User: The target is the RlpA-like protein double-psi beta-barrel domain-containing protein from Mycena.

Target sequence: MQFKFLALLSAFVTVAVAQELEDSGHLFIPDGALGSCGNPVLDTDLAVALGPAHWSDAFCGQTIQVAVQGSPSETVSVVVQDECLTCLKNQILLTPAAFTALIGNSPNKTIPVIYNLPE

Starting minibinder sequence: ETEEERLMRMSKPAMFKKWRKQYLAVNPEAKDKMSDEQIYKIFENFFKKHPKKMMKYFKKFKKYMAKQQ

The predicted pose of the binder on its target:
């Protein structure tokens, strides 16, 4: 009985936990450079580059939610446009527009983030 | 060398420029402590370890360049 009850709870918790990743988000100024998805990426685009641990070509053009770890309910929608070949673990790159949406006109170039992967 | 290998060799400076910007975004202290030559050697070693990623980036870049004709 307890094993079946724990299995049901594990399935529910696994779905919720599998969607949230935490690490540093780094300001990246793409300046119209070609992204791994085949499009130029503008500083004014709400866009993200994912690290190799989470990269899939199938994610191109899909939207994810990013928030600052201290404010996890205040999410910004960003489009996956690039792979960050230099990112370790769960690190991501964010465009200037995405940074401004997350923290305003702060001078910070690295922030603690929480985000999900596309479905 | 094949035509594809020649185009890849010719494309390395542009690929390094993008890779360098990503590297410095994640490692900001390197801007003051490392020369471009030192960073280029890291870039070269990365793609020696990951030749399929180099080829994949290059093929997407080649497709983009063909559309500009």

All structures and changes in binding here are predictions, not measurements. In the first step, does the binder bind the target better with V26A?

Reply: No, it is predicted to bind worse. Val26, in the binder's first helix, rests against target Cys87, whereas alanine only grazes target His26, Thr86 and Gln91. Binder Gln22 gains a hydrogen bond to target Asp82 but loses its packing against Cys84 and Thr86. Alanine is probably too short to keep this patch snug.

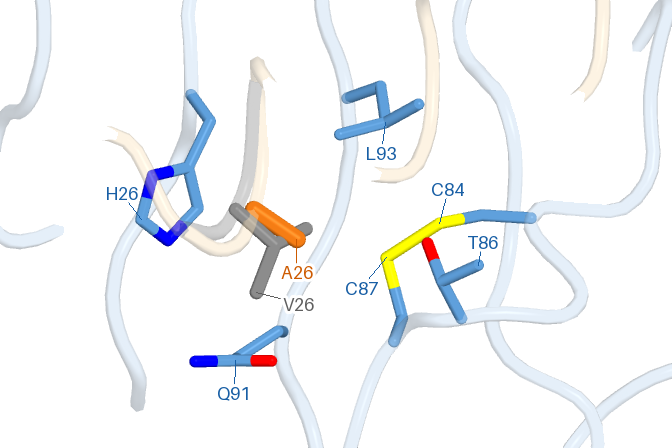
V26A, with the old side chain in gray, the new one in orange, and target residues including His26, Thr86, Cys87 and Gln91 in blue. Throughout, dashed lines are the polar contacts of just the one model drawn; only those that persist from model to model count as bonds in the text.

User: Is Q22W a gain, a loss or neutral for binding?

Reply: A large predicted loss. Binder Gln22 nestles among target Phe28, Cys84, Thr86 and Leu93 and hydrogen-bonds to the backbone of Glu83 and Leu85. With tryptophan, no reliable bound arrangement emerges, suggesting that its rigid double ring is too bulky for this space.

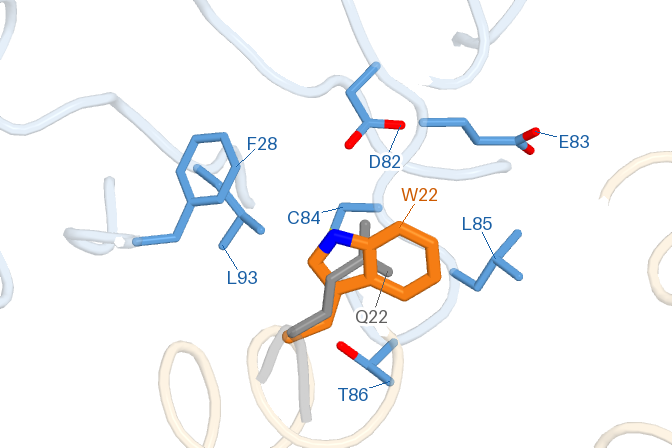
Q22W with target Phe28, Leu93 and the stretch from Asp82 to Thr86.

User: Does K18F disrupt the binder's association with the target?

Reply: Yes, severe disruption is predicted. Binder Lys18, in the first helix, forms a salt bridge with target Asp82 and a hydrogen bond to the backbone of Leu34. The variant cannot be placed with confidence, perhaps because a large hydrophobic ring suits this polar spot poorly.

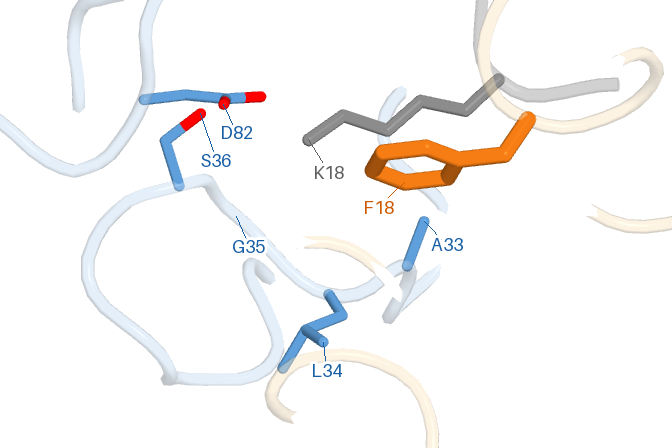
K18F laid onto the earlier design's pose, near target Ala33, Leu34, Gly35, Ser36 and Asp82.

User: Does the binder bind better with V26E?

Reply: No, predicted binding is far worse. Valine's contact with target Cys87 gives way to a complex with no dependable pose. Burying a charge is probably costly, and together with the alanine result, this suggests that the site prefers a medium-sized nonpolar side chain.

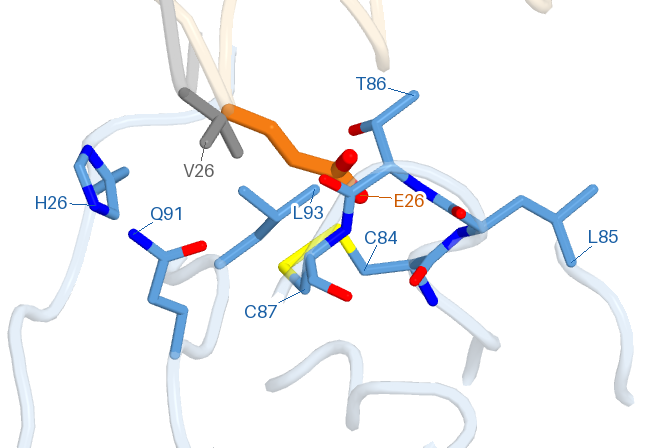
V26E superimposed on the earlier design's pose, with target residues including His26, Thr86 and Cys87.

User: How would you label F46H: gain, loss or neutral?

Reply: Neutral, by prediction. Phe46, in the binder's third helix, lies against target Leu85, which histidine hardly reaches. Binder Trp19 and Phe47 also cover that leucine, which may make up for the weaker contact. The mutation is not kept.

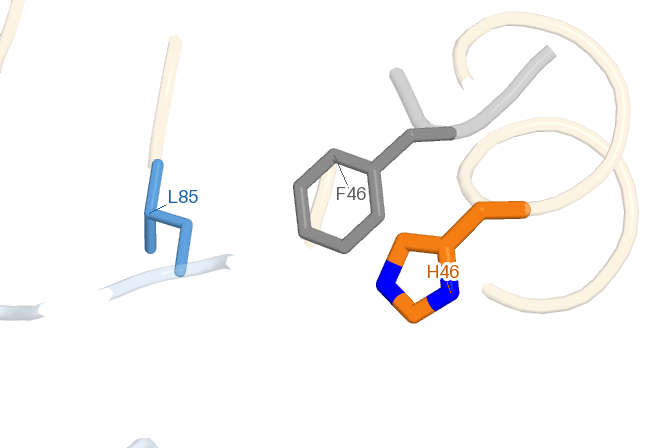
F46H beside target Leu85.

User: Does K41E disrupt the association?

Reply: No, association is expected to be unaffected. Neither lysine nor glutamate at this position in the binder's third helix makes lasting contact with the target, which may be why reversing the charge matters little.

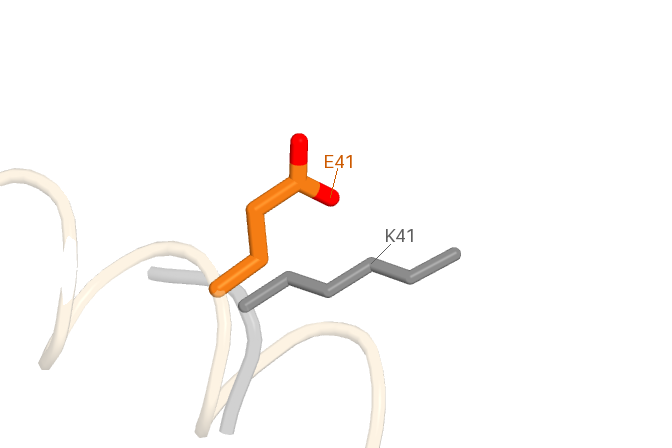
K41E, with no target residue close enough to draw.

User: Does K18S make the binder bind better?

Reply: No, predicted binding is about the same. Serine gives up lysine's links to target Asp82 and Leu34. Meanwhile, binder Lys56 gains a salt bridge with target Glu83, and binder Lys60 leans on target Leu34 and hydrogen-bonds to its backbone. These contacts may compensate. Lys18 thus appears replaceable, though it stays in the design.

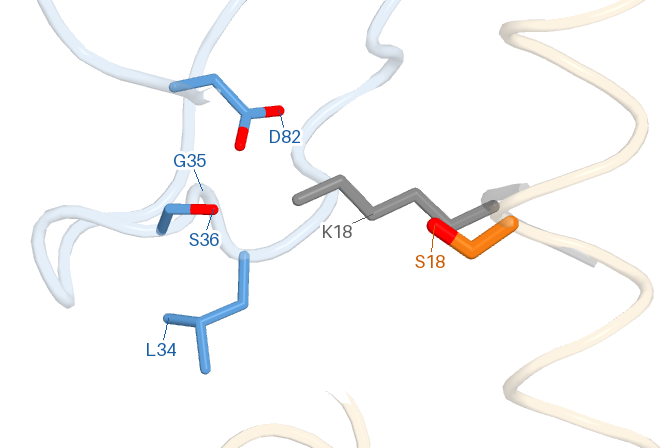
K18S with target Leu34, Gly35, Ser36 and Asp82.

User: Is K18M a gain, a loss or neutral?

Reply: A large loss in computed binding. Methionine keeps none of lysine's contacts, and the binder shifts. Its Lys56 and Lys60 gain salt bridges with target Glu83 and Asp82, but its Lys21, Gln22 and Tyr64 come away from target Phe28, Cys84 and Leu34, respectively. Since serine is tolerated, hydrophobic bulk is a likelier cause than the missing charge.

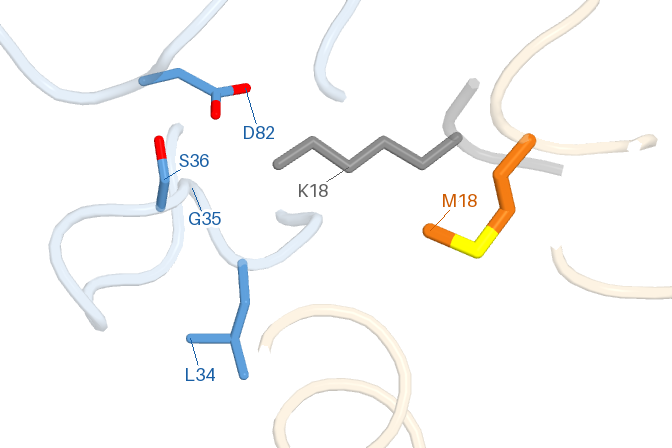
K18M near target Leu34, Gly35, Ser36 and Asp82.

User: Does M34K disrupt the association?

Reply: No, the modelled association is unaffected. Binder Met34 sits in a loop with no persistent target contact, and lysine adds none.

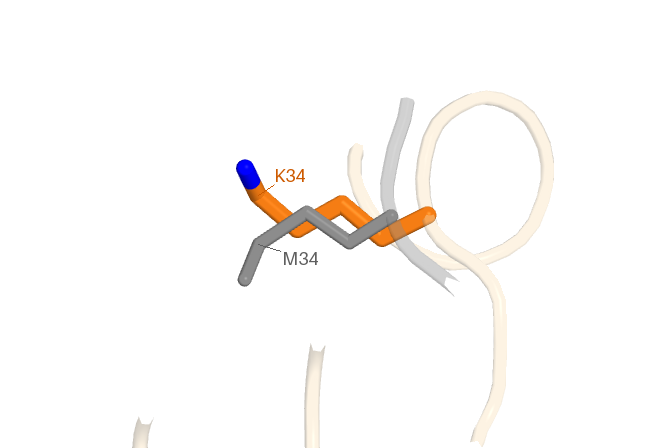
M34K, with no target residue within drawing range.

User: Does the binder bind better with K18L?

Reply: No, it is predicted to bind far worse. Leucine loses lysine's contacts and the pose moves. Binder Phe46 reaches target Pro52, and binder Lys60 hydrogen-bonds to target Ser36. However, binder Lys21 leaves target Phe28, and binder Gln22 loses its hold on target Glu83 and Cys84. Leucine, methionine and phenylalanine all point to a position that tolerates large hydrophobic groups poorly.

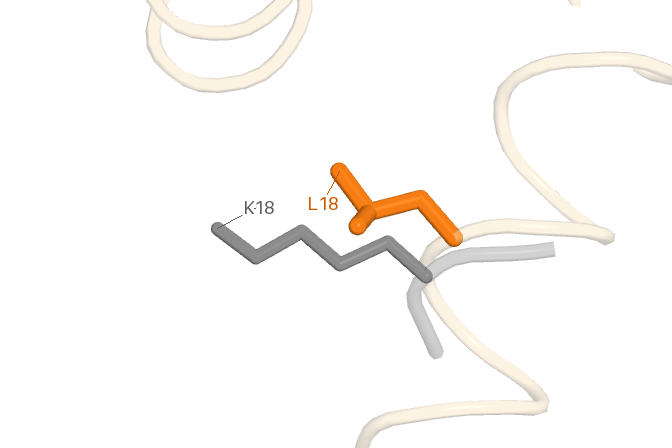
K18L, with the old binder laid onto the new pose and no target residue near enough to show.

User: How would you label A25I?

Reply: A predicted loss. The backbone of binder Ala25, in the first helix, hydrogen-bonds to target His26, while isoleucine only brushes His26 and Leu27. The binder shifts, gaining contacts with target Pro52 and Ser36, but its Lys18, Lys21 and Gln22 lose their respective links to target Asp82, Phe28 and Glu83. The branched side chain probably prevents the helix from approaching closely.

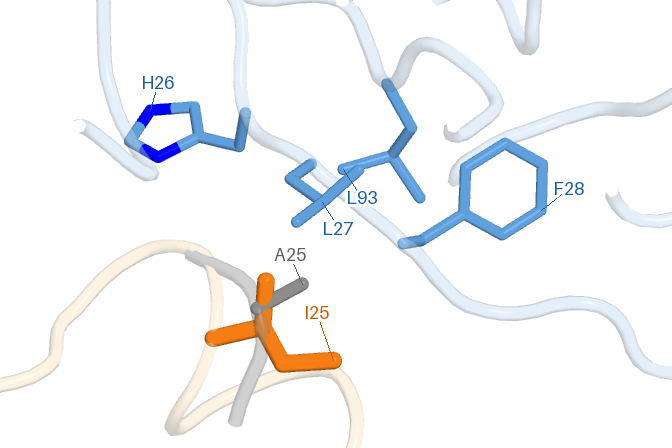
A25I with target His26, Leu27, Phe28 and Leu93.

User: Does A30S disrupt the association?

Reply: No, it is predicted to be unaffected. Neither residue at this site in the binder's second helix steadily touches the target. The backbone of binder Tyr23 gains a hydrogen bond to target Thr86, without evident benefit. The starting sequence remains the best design so far.

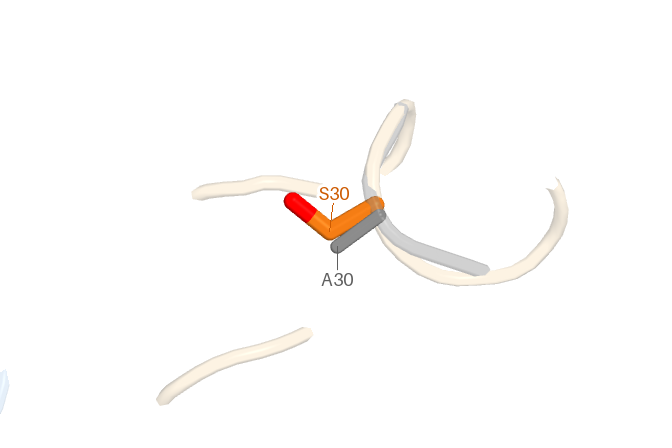
A30S, with no target residue close enough to appear.

User: Does the binder bind better with I42L?

Reply: Yes, predicted binding is far better, and this becomes the best design so far. Neither isoleucine nor leucine at this third-helix position holds a target contact. Binder Tyr23 gains a backbone hydrogen bond to target Thr86, and binder Lys60 stops resting on target Ser36. That same hydrogen bond brings no benefit with A30S, so the contacts do not explain the gain. Leucine favors helices more than isoleucine does and might steady the binder's fold.

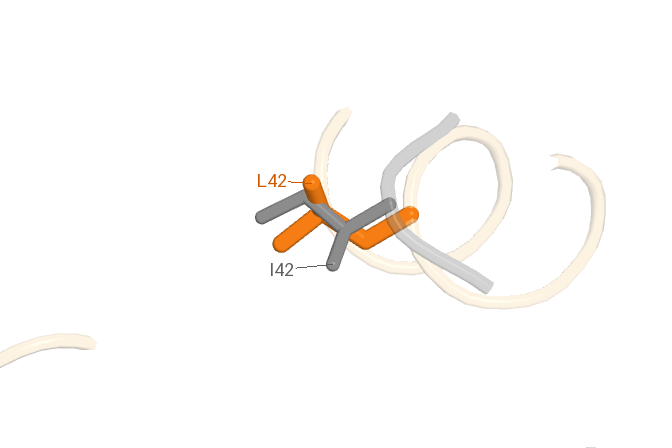
I42L, with no target residue near enough to draw.

User: With I42L carried forward, is K31E a gain, a loss or neutral?

Reply: Neutral in the predictions. This position in the binder's second helix has no stable target partner with either charge, and Lys31 stays.

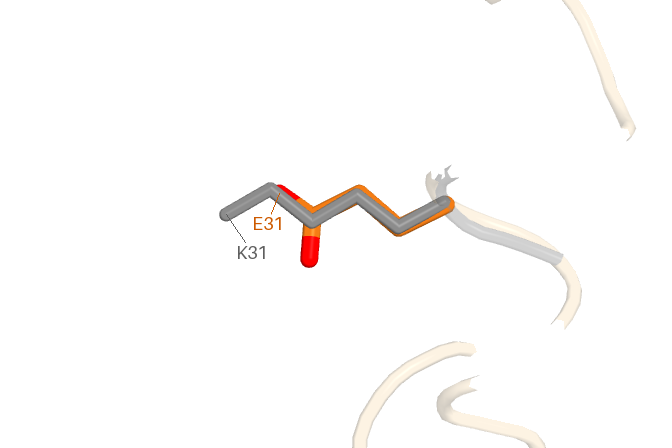
K31E, with no target residue in drawing range.

User: Does Y64H disrupt the association?

Reply: No, computed association is unaffected. Tyr64, in the binder's fourth helix, lies against target Leu34 and Pro40, and histidine touches both too. A smaller ring seems sufficient, but the mutation is not kept.

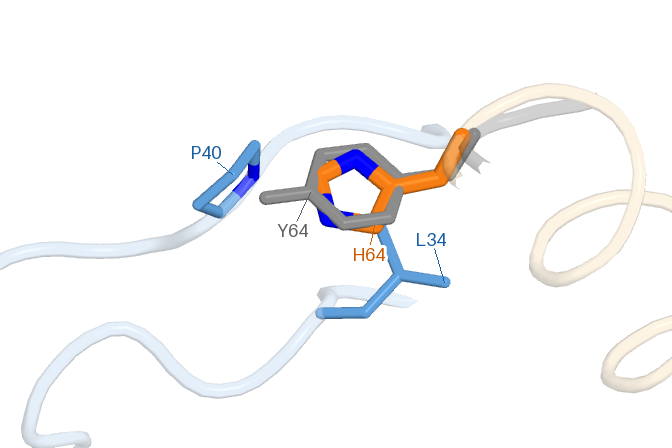
Y64H beside target Leu34 and Pro40.

User: Does the binder bind better with P13K?

Reply: Yes, it is predicted to bind better, so P13K joins I42L in the best design so far. Neither residue at this first-helix position engages the target steadily. However, binder Met15 now settles against target Leu85, and binder Tyr57 hydrogen-bonds to the backbone of target Leu34. Proline restricts the backbone and lacks an amide hydrogen, so replacing it may let the helix sit more favorably.

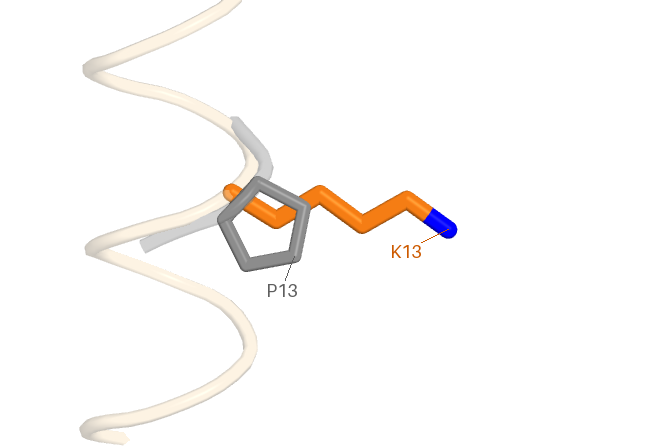
P13K, with no target residue close enough to show.

User: On that design, how would you label Q22M?

Reply: Neutral for predicted binding, so Gln22 stays. Methionine loses glutamine's side-chain hydrogen bonds to target Glu83 and Leu85, but keeps the packing against Phe28, Cys84, Thr86 and Leu93 and the backbone bond to Thr86. Binder Lys18 also gains contact with target Phe28. Set beside tryptophan, this suggests that a slim, flexible shape matters more here than polarity.

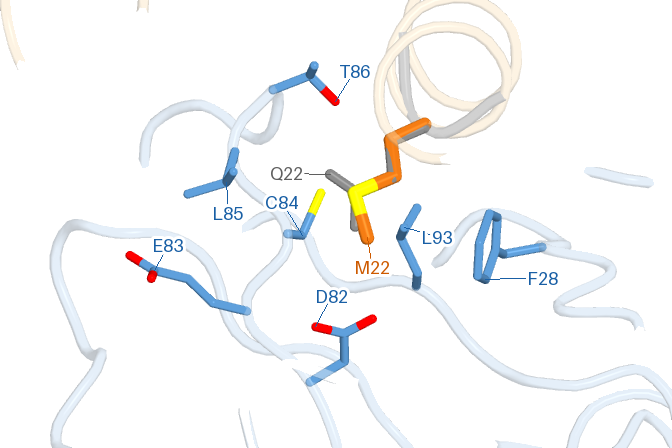
Q22M with target Phe28, Leu93 and Asp82 through Thr86.

User: Does Y57F disrupt the association?

Reply: No, association is predicted to be unaffected. Without the hydroxyl, this fourth-helix binder residue loses its hydrogen bond to the backbone of target Leu34, but its ring still rests on that leucine. The bond appears dispensable, and the mutation is not carried forward.

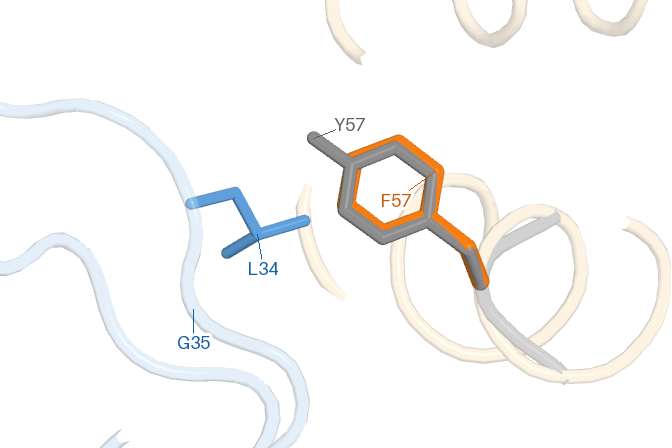
Y57F near target Leu34 and Gly35.

User: Which design is best overall?

Reply: The one combining I42L and P13K. It is predicted to bind far better than the starting design, with a confidently modelled interface.

Final sequence: ETEEERLMRMSKKAMFKKWRKQYLAVNPEAKDKMSDEQIYKLFENFFKKHPKKMMKYFKKFKKYMAKQQ

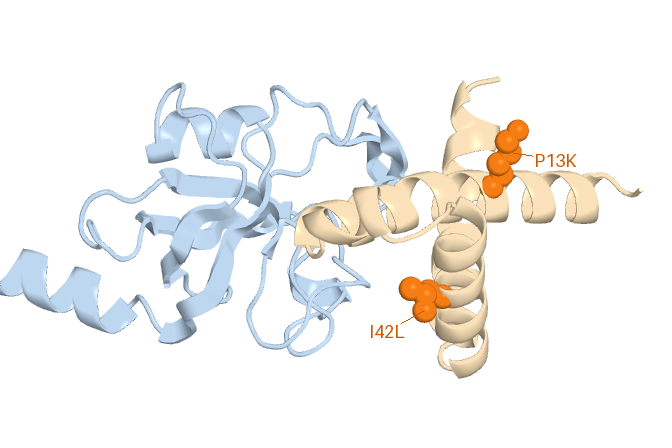
The whole final complex, with the target in pale blue, the binder in pale orange, and binder Lys13 and Leu42 as orange spheres.

User: What does this target want from a binder?

Reply: The predictions favor a first helix fitted closely against target His26, Phe28 and the loop from Asp82 to Cys87. On the binder, that means slim glutamine or methionine at position 22, small alanine at 25 and nonpolar valine at 26. Position 18 takes lysine, which pairs with target Asp82, or small, polar serine.

Around these, binder Met15, Trp19, Phe46 and Phe47 cover target Leu85, while binder Tyr57, Phe61 and Tyr64 cover target Leu34. Other rings are tolerated at 46, 57 and 64. Binder Lys53 and Lys56 supply positive charges for target Glu83 and Asp57. Away from direct contact, the predictions favor Leu42 and Lys13, possibly because they support the binder's helices.

The binder changes to avoid, judging by predicted binding, are large hydrophobic residues at 18, tryptophan at 22, a bulky branched residue at 25, and a smaller or negatively charged one at 26.